# Review of a minibinder series against RimM

The target was ribosome maturation factor RimM from Gammaproteobacteria.

Target sequence: MVADEILVGKISSVFGIKGWVKVFSYTQPREQIFNYTPWFLAKKDGGLKSIQVLDSRKQGKSLVARLEGIETRQQAEALIGAQIKIQRSQLPPLEPGEYYWHDLIGLKVEDLSHRSLGRIAEMMETGANDVMIVRDEGREMLIPWIRDQVVKKVDLAAGKVQVDWDPEY

Starting binder: SLLEVMRELEEEAKRGSEKAARLLRNLKIIWRAFRNGEPRRSRSPEEREERRRQFEEFLERSFREKLERIRRQ

Here is the predicted structure of the unmutated complex.
Amino acid sequence: MVADEILVGKISSVFGIKGWVKVFSYTQPREQIFNYTPWFLAKKDGGLKSIQVLDSRKQGKSLVARLEGIETRQQAEALIGAQIKIQRSQLPPLEPGEYYWHDLIGLKVEDLSHRSLGRIAEMMETGANDVMIVRDEGREMLIPWIRDQVVKKVDLAAGKVQVDWDPEY
Amino acid sequence: SLLEVMRELEEEAKRGSEKAARLLRNLKIIWRAFRNGEPRRSRSPEEREERRRQFEEFLERSFREKLERIRRQ
């Protein structure tokens, strides 16, 4: 994986006859994908093509976009399945309390008494709340990433995160 | 199954295992977060279902291993 690229969506199908495409967004909210211009579309040969989003809208439950240089249904059909990526530098500043997974991996995890539970080895998507996998000397603990209820403090500068979680060993 | 692991942890907790009680409490919290959270819309339905299945299997194996460790002690 190239560390500077972030997958944010894909071209899922075509819309109409004038080159519009349907977009499946991985962002939250899903319309946020339109704020990350230009897009970089992954070509079939593995190259990336920079492309501007010229227009976009919600169409029922779908997102549709008109892309630079794509004016016909045939041109749009050639893009079906393409991954939409952006550079990390295109990310907006995070809201207070939001963190990128890259910044969380490796942090020391402490309980409310400042006892070490280990370090974040992985973040895992469950379809709902994320889960951090915290490891210490071959043991592991799964701690749900629930702000305020479980995750009490995140201090990136000190390299620590504090959780309200019972030790399991 | 995950439900079997929960039942077995409950049995060990009823026998007085403090570790089993903590594991069961933690597992229930993870399970509720997994079941009650908003679905992540950034994934296709097929990808979400596969991740749910993979996570449930991982969770079962992780907590079964911990349960077996308690029973050996």

Every structure and every effect on binding reported here was computed rather than measured.

1. With N26R+R40Q+E47V in place, the binder was predicted to fall far short of the parent sequence, here the starting design. Binder Asn26, on helix 2, had rested against target Trp165 and hydrogen-bonded to Glu168 and the Asp166 backbone. Arg40, in the binder's loop, had formed salt bridges with target Glu125 and Asp130, while Glu47 had no consistent partner. The variant could not be placed reliably, perhaps because arginine was too long for position 26 and glutamine lacked the charge of Arg40. The edits were dropped.

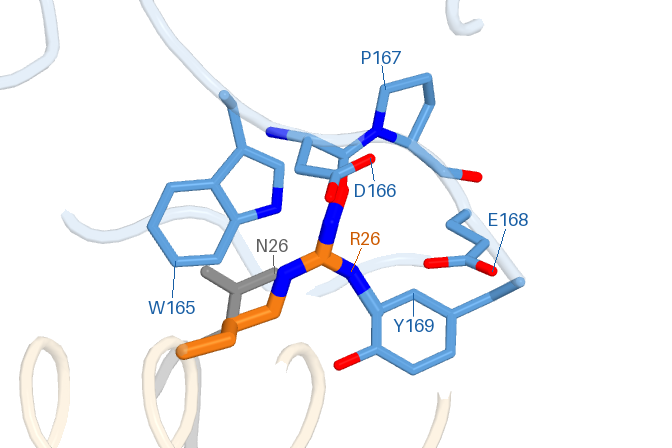
N26R, with the old side chain in gray, the new one in orange and target Trp165, Asp166 and Glu168 in blue. Each close-up shows one of several predicted models, with close polar atoms joined by dashes; the text counts only contacts that most of the models share.

2. The computed binding call for F58Y+F63Y was a large gain. On binder helix 3, Phe58 had lain against target Met124, Ile133 and Leu142. Tyrosine kept that packing and added hydrogen bonds to target Arg135 and Glu140. Binder Phe63 had only grazed target Glu168, whereas Tyr63 hydrogen-bonded to it. The hydroxyls probably satisfied charged groups bordering the hydrophobic patch at no cost to ring packing, though their contributions were not separated. This became the parent sequence.

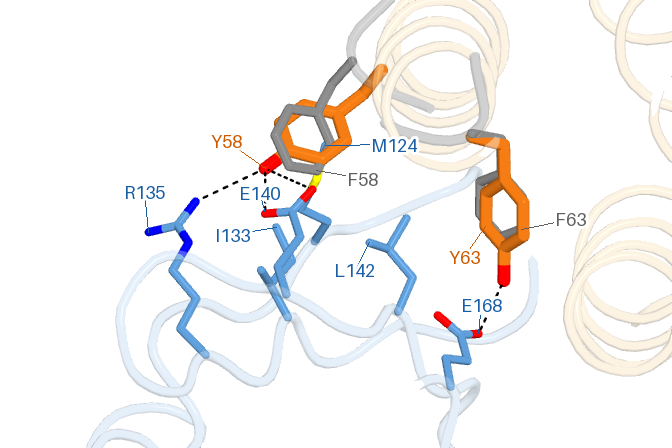
F58Y+F63Y with target Met124, Ile133, Arg135, Glu140, Leu142 and Glu168.

3. Once F34Y+E47D+F55V was engineered in, the binder was modelled as a far looser partner. Binder Phe34 had touched target Thr126, Glu47 had leaned on target Phe24, and Phe55 had covered target Met124, Thr126, Val131 and Leu142. No dependable structure emerged, so the cause stayed unclear, although altering both rings beside Thr126 may have disturbed the fit there. The parent sequence stood.

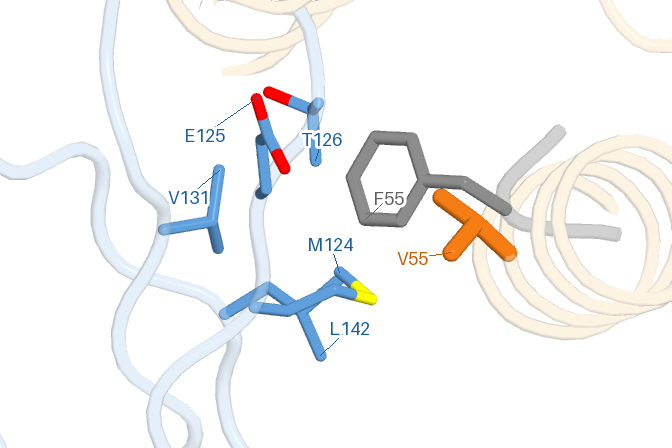
F55V beside target Met124, Thr126, Val131 and Leu142.

4. R40I+R43V+F55D on the binder sent predicted binding sharply down, and was discarded. Loop residues Arg40 and Arg43 had both paired with target Glu125, and their aliphatic replacements could not form salt bridges. Aspartate also brought a negative charge to a binder position facing a largely nonpolar patch. Either change could plausibly have hurt, but the complex was too uncertain to show new contacts.

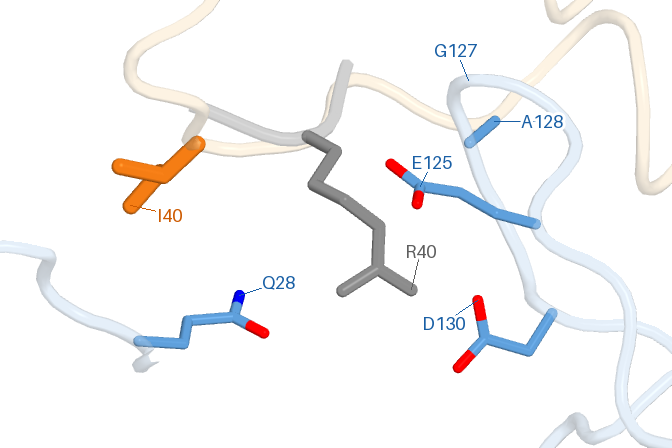
R40I, with the variant laid onto the earlier design's pose, near target Glu125, Gly127 and Asp130.

5. As a result of F34H+S42H+F55W, expected affinity decreased greatly. Binder Trp55 reached the same target residues as phenylalanine had, but His34 only brushed target Thr126, Ala128 and Asn129, and His42 lost the faint contacts of serine. The backbone hydrogen bond between binder Arg40 and target Gly127 also disappeared. A bulkier ring or poorer packing at position 34 may have shifted the binder against this target loop. None of the edits was kept.

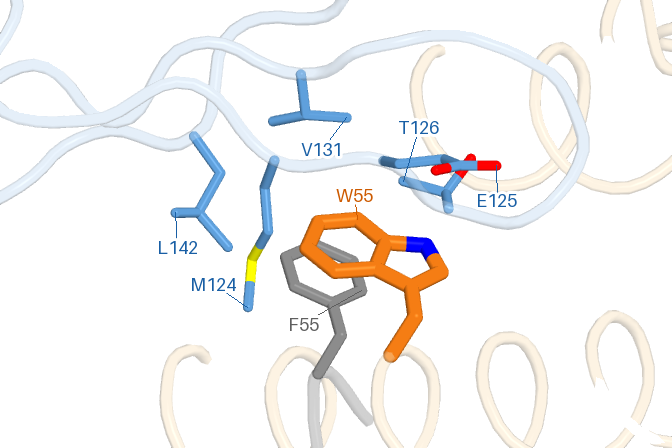
F55W with target Met124, Thr126, Val131 and Leu142.

6. With R22E+I30L+R43E in place, the binder was predicted to underperform the parent sequence by a wide margin. Binder Arg22 had hydrogen-bonded to the target's Pro167 backbone, Ile30 had nestled against target Leu142, Pro144 and Trp165, and Arg43 had paired with target Glu125. No trustworthy binding mode remained. Charge reversals near acidic target residues were a likely cause, which left the effect of leucine's different branching unknown. The variant was set aside.

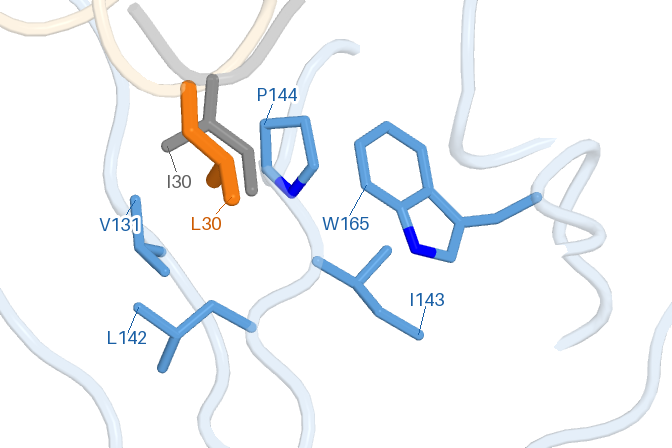
I30L among target Leu142, Pro144 and Trp165.

7. For G37A+R43M+R48A, the predicted binding call was a gain. In the binder's loop, Ala37 packed against target Ala128, which glycine had scarcely reached, and Met43 exchanged the salt bridge to target Glu125 for packing against it. Binder position 48 stayed marginal to the interface. The added methyl group and nonpolar methionine may have seated the loop better, and the Arg43 charge was evidently dispensable in this combination. All three edits were carried forward.

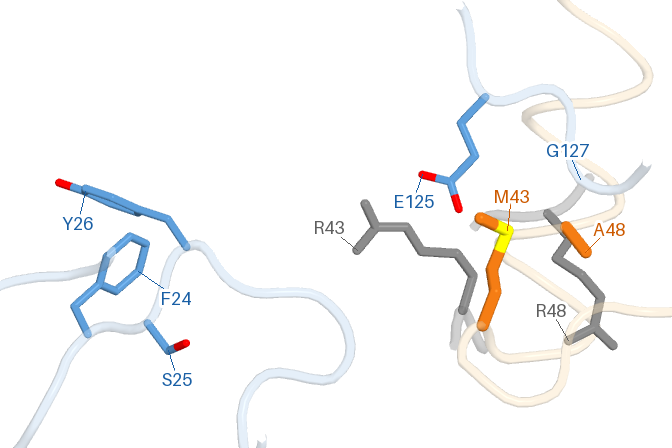
R43M+R48A with target Phe24, Tyr26, Glu125 and Gly127.

8. With K19L+I30V+F55A built in, the binder was expected to be an essentially unchanged partner. Binder Val30 kept target Pro144 but lost Leu142 and Trp165, and Ala55 kept target Met124 and Thr126 but lost Val131. Meanwhile binder Leu19, replacing a peripheral lysine, met target Glu168, and binder Leu59 settled on target Leu142. This new packing may have offset what the smaller side chains gave up. The parent sequence was retained.

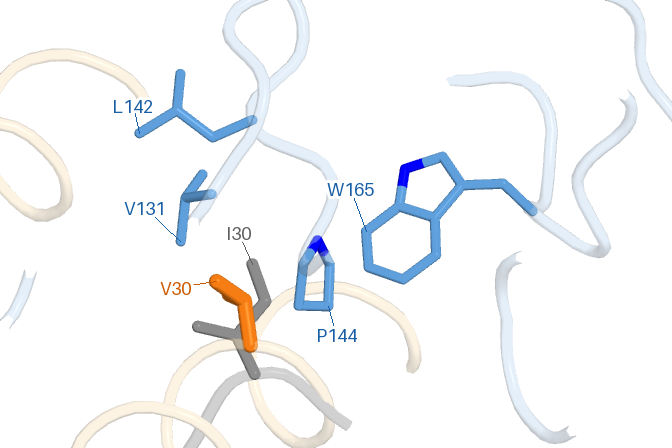
I30V with target Val131, Leu142, Pro144 and Trp165.

9. R22L+E47Q+F55Y took computed binding far below that of the parent sequence, and was not adopted. Binder Tyr55 left target Met124 and Thr126, lying against Val131 and Leu142 and hydrogen-bonding to the latter's backbone. Binder Leu22 lost arginine's hold on target Asp166 and Pro167, and nearby Arg25 lost its salt bridge to Asp166. Position 47 had no lasting contact before or after. The new hydroxyl may have drawn the binder into a different seating while helix 2 lost part of its anchorage.

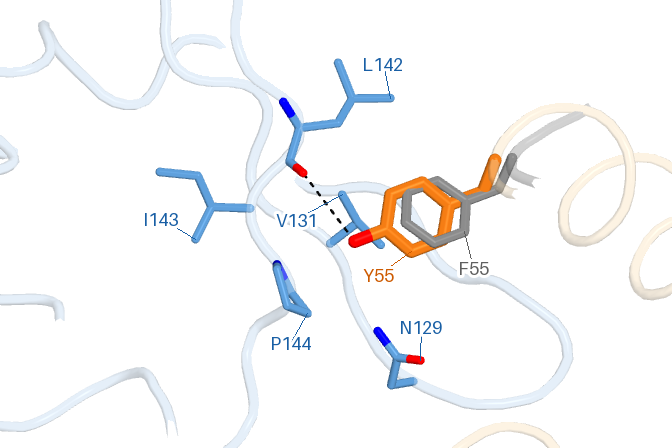
F55Y, with the old binder laid onto the new pose, near target Val131 and Leu142.

10. Following R22T+F55V+S62A, modelled affinity decreased. Binder Thr22 still touched target Asp166 but lacked the hydrogen bond to the Pro167 backbone. Val55 no longer reached target Val131, and binder position 62 remained peripheral. Since an even smaller residue at 55 had been tolerated in step 8, the loss of Arg22 was the likelier cause, though the accompanying edits differed. The parent sequence stayed.

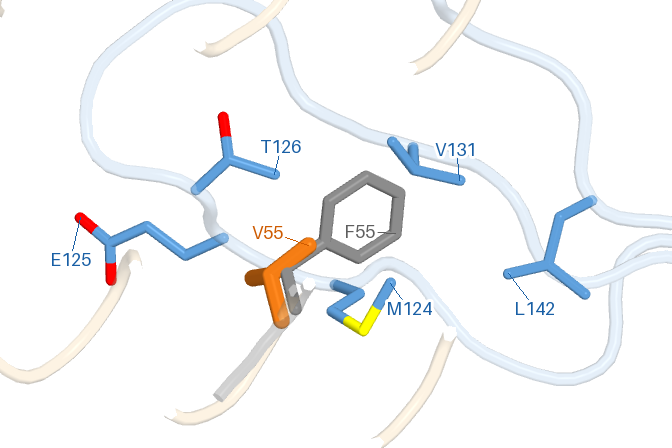
F55V near target Met124, Thr126 and Val131.

11. With F34E+A37D+F55L in place, the binder was predicted to outbind the parent sequence. Binder Phe34 had by then only skimmed the target, whereas Glu34 hydrogen-bonded to target Thr126 and the backbone of Gly127 and Ala128. Asp37 traded alanine's packing for a hydrogen bond to target Asn129, and Leu55 touched only target Thr126. Binder Arg40 lost its salt bridge to target Glu125 but gained bonds to the Thr126 and Asn129 backbone. Carboxylates readily accept hydrogen bonds from amide groups, which probably suited this target loop. The variant became the parent sequence.

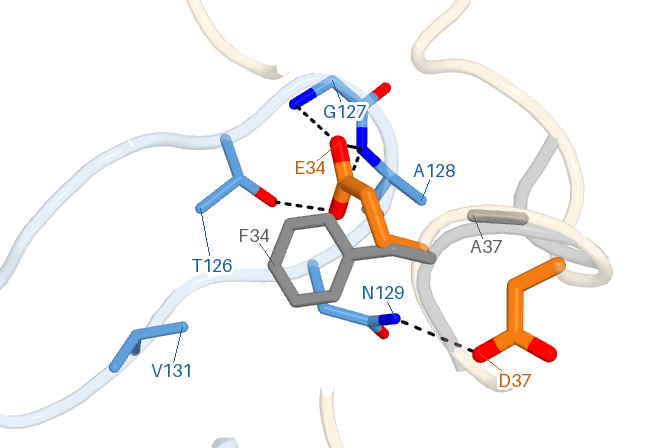
F34E+A37D with target Thr126, Gly127, Ala128 and Asn129.

12. The computed call for R40K+L55A+S62V was a large loss of binding. Binder Lys40 formed salt bridges with target Glu125 and Asp130 but lacked arginine's hydrogen bonds to the Thr126 and Asn129 backbone. Ala55 still touched target Thr126 and Val62 gained packing on target Leu142, while binder Tyr58 lost its bond to target Arg135. Lysine apparently supplied the charge without the broad hydrogen bonding of a guanidinium group, though the other edits may have contributed. All were dropped.

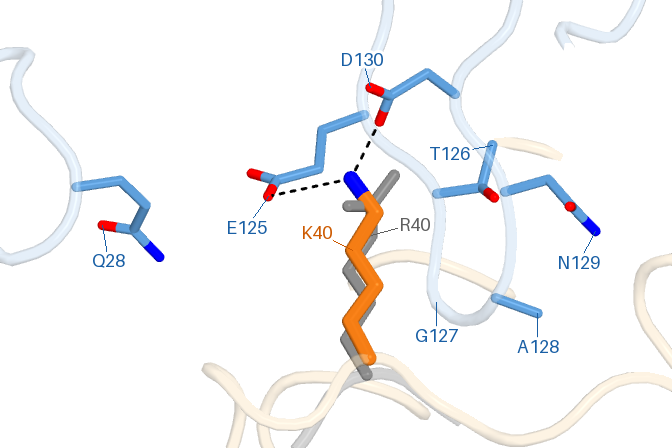
R40K with target Glu125, Thr126, Asn129 and Asp130.

13. Engineering in R40K+R69E made the binder a looser predicted partner, so the parent sequence stood. This time binder Lys40 kept the bond to the target's Thr126 backbone, but again missed that of Asn129. Glu69 removed a close approach of like charges between binder Arg69 and target Arg139, yet found no stable partner. Both that position and binder Lys66 ceased packing against target Tyr169. These losses seem to have outweighed any relief from repulsion.

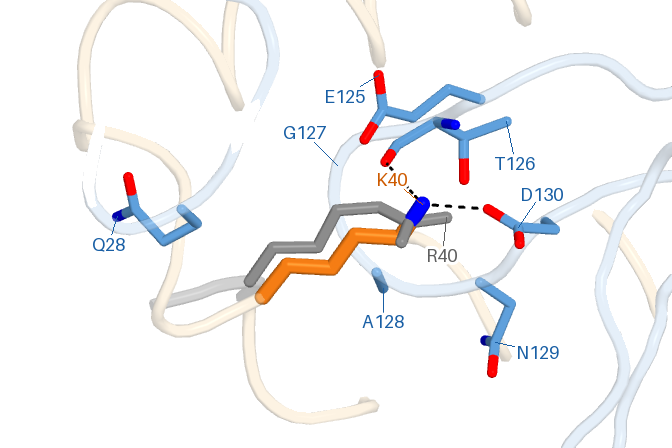
R40K beside target Glu125, Thr126, Gly127, Asn129 and Asp130.

14. E34F+E47D+L55F on the binder brought expected binding steeply down. Binder Phe55 again spread over target Met124, Thr126, Val131 and Leu142, and Asp47 kept a salt bridge to target Lys58 while adding one to target Arg30. Phe34, however, offered only packing against target Thr126 in place of glutamate's hydrogen bonds. A loss despite richer contacts elsewhere suggested that Glu34 mattered, although it was not tested alone. The edits were rejected.

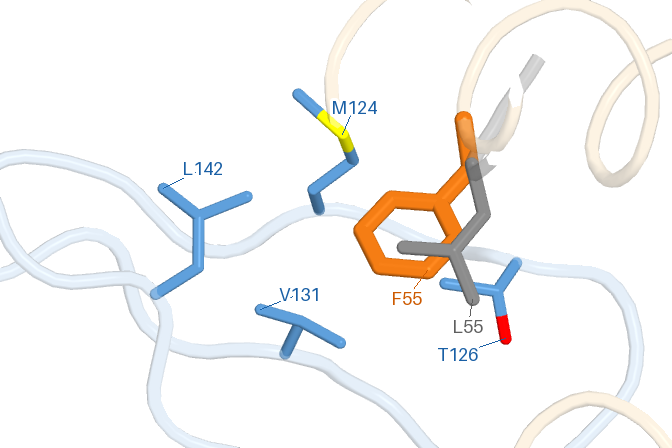
L55F with target Met124, Thr126, Val131 and Leu142.

15. As a result of Y63I+K66S+R69T, predicted affinity fell heavily. Binder Tyr63 and Lys66 had held target Glu168 through a hydrogen bond and a salt bridge, respectively. Lys66 had also bonded to the target's Glu140 backbone and, with Arg69, lain against target Tyr169. The shorter, uncharged replacements probably could not reach these partners, although no reliable complex was available to confirm it. The parent sequence was kept.

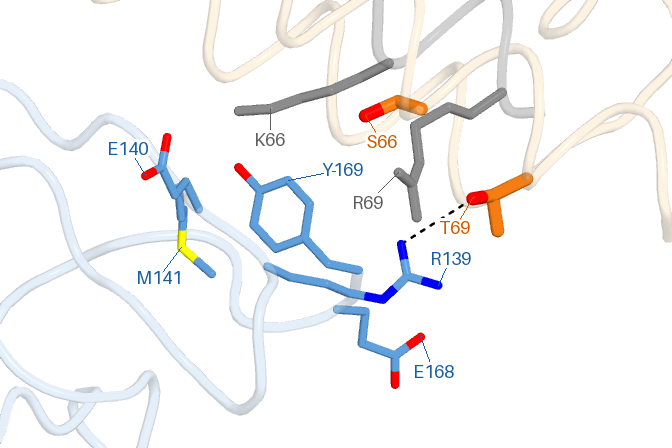
K66S+R69T near target Arg139, Glu140, Glu168 and Tyr169.

16. Carrying R25S+R40L+R52H, the binder was computed to bind far more weakly than the parent sequence. Binder Ser25 lost the salt bridge to target Asp166. Leu40 still touched target Glu125 and Ala128, but the Asp130 salt bridge and the hydrogen bonds to that loop were gone. Binder position 52 hardly met the target in either form. Removing arginines that faced aspartates was the probable cause, and the edits were discarded.

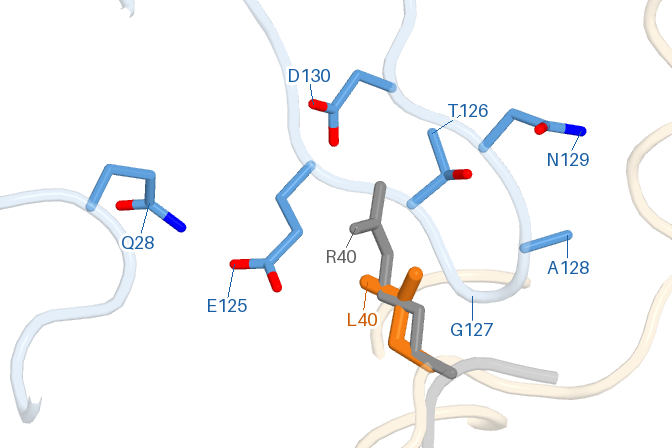
R40L with target Glu125, Ala128 and Asp130.

17. The modelled binding call for I30K+E38L+E47W was a large loss. Lysine introduced a charge where binder Ile30 had met the nonpolar target residues Leu142, Pro144 and Trp165. Tryptophan could not preserve the salt bridge from binder Glu47 to target Lys58, while Glu38 had made little contact. The variant found no well-defined placement, so the cost of burying lysine was only a plausible explanation. The edits were not kept.

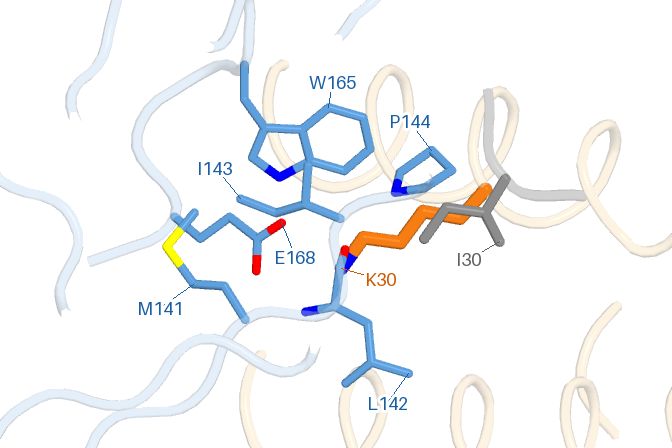
I30K, with the variant laid onto the earlier design's pose, near target Leu142, Pro144 and Trp165.

The best design came from step 11 and was predicted to bind far better than the start, with a confidently modelled interface. Its net edits were F34E+G37D+R43M+R48A+F55L+F58Y+F63Y.

Final binder: SLLEVMRELEEEAKRGSEKAARLLRNLKIIWRAERNDEPRRSMSPEEAEERRRQLEEYLERSYREKLERIRRQ

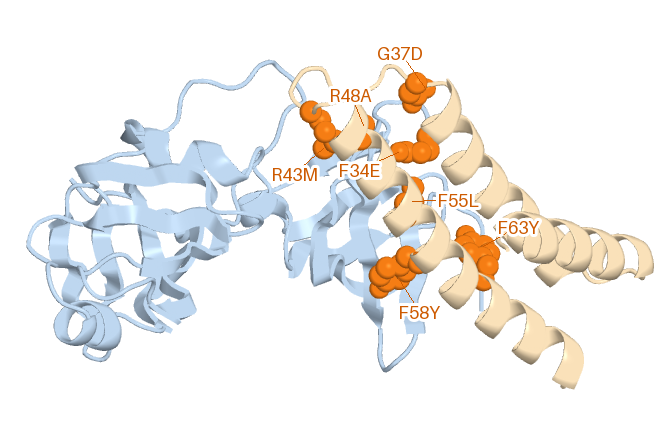
The final complex, with the target in pale blue, the binder in pale orange and side chains that differ from the start as orange spheres.

Every step combined edits, so the preferences of individual positions were inferred. Along the target stretch from Glu125 to Asp130, the predictions favored hydrogen-bond acceptors at binder positions 34 and 37, and arginine at 40, with methionine acceptable at 43. Along target Trp165 to Tyr169, they favored keeping binder Arg22, Arg25, Asn26 and Lys66 for polar contacts, with Tyr63 bonding to target Glu168. Around target Leu142, they favored a branched aliphatic residue at binder position 30 and tyrosine at 58, which packed on the nonpolar surface while reaching target Arg135 and Glu140.

Leucine sufficed at binder position 55, whereas tryptophan, tyrosine and aspartate there appeared only in variants predicted to bind much more weakly. The predictions also argued against replacing Arg40, even with lysine, putting a charge at position 30, or shortening the binder side chains that reached target Asp166 and Glu168.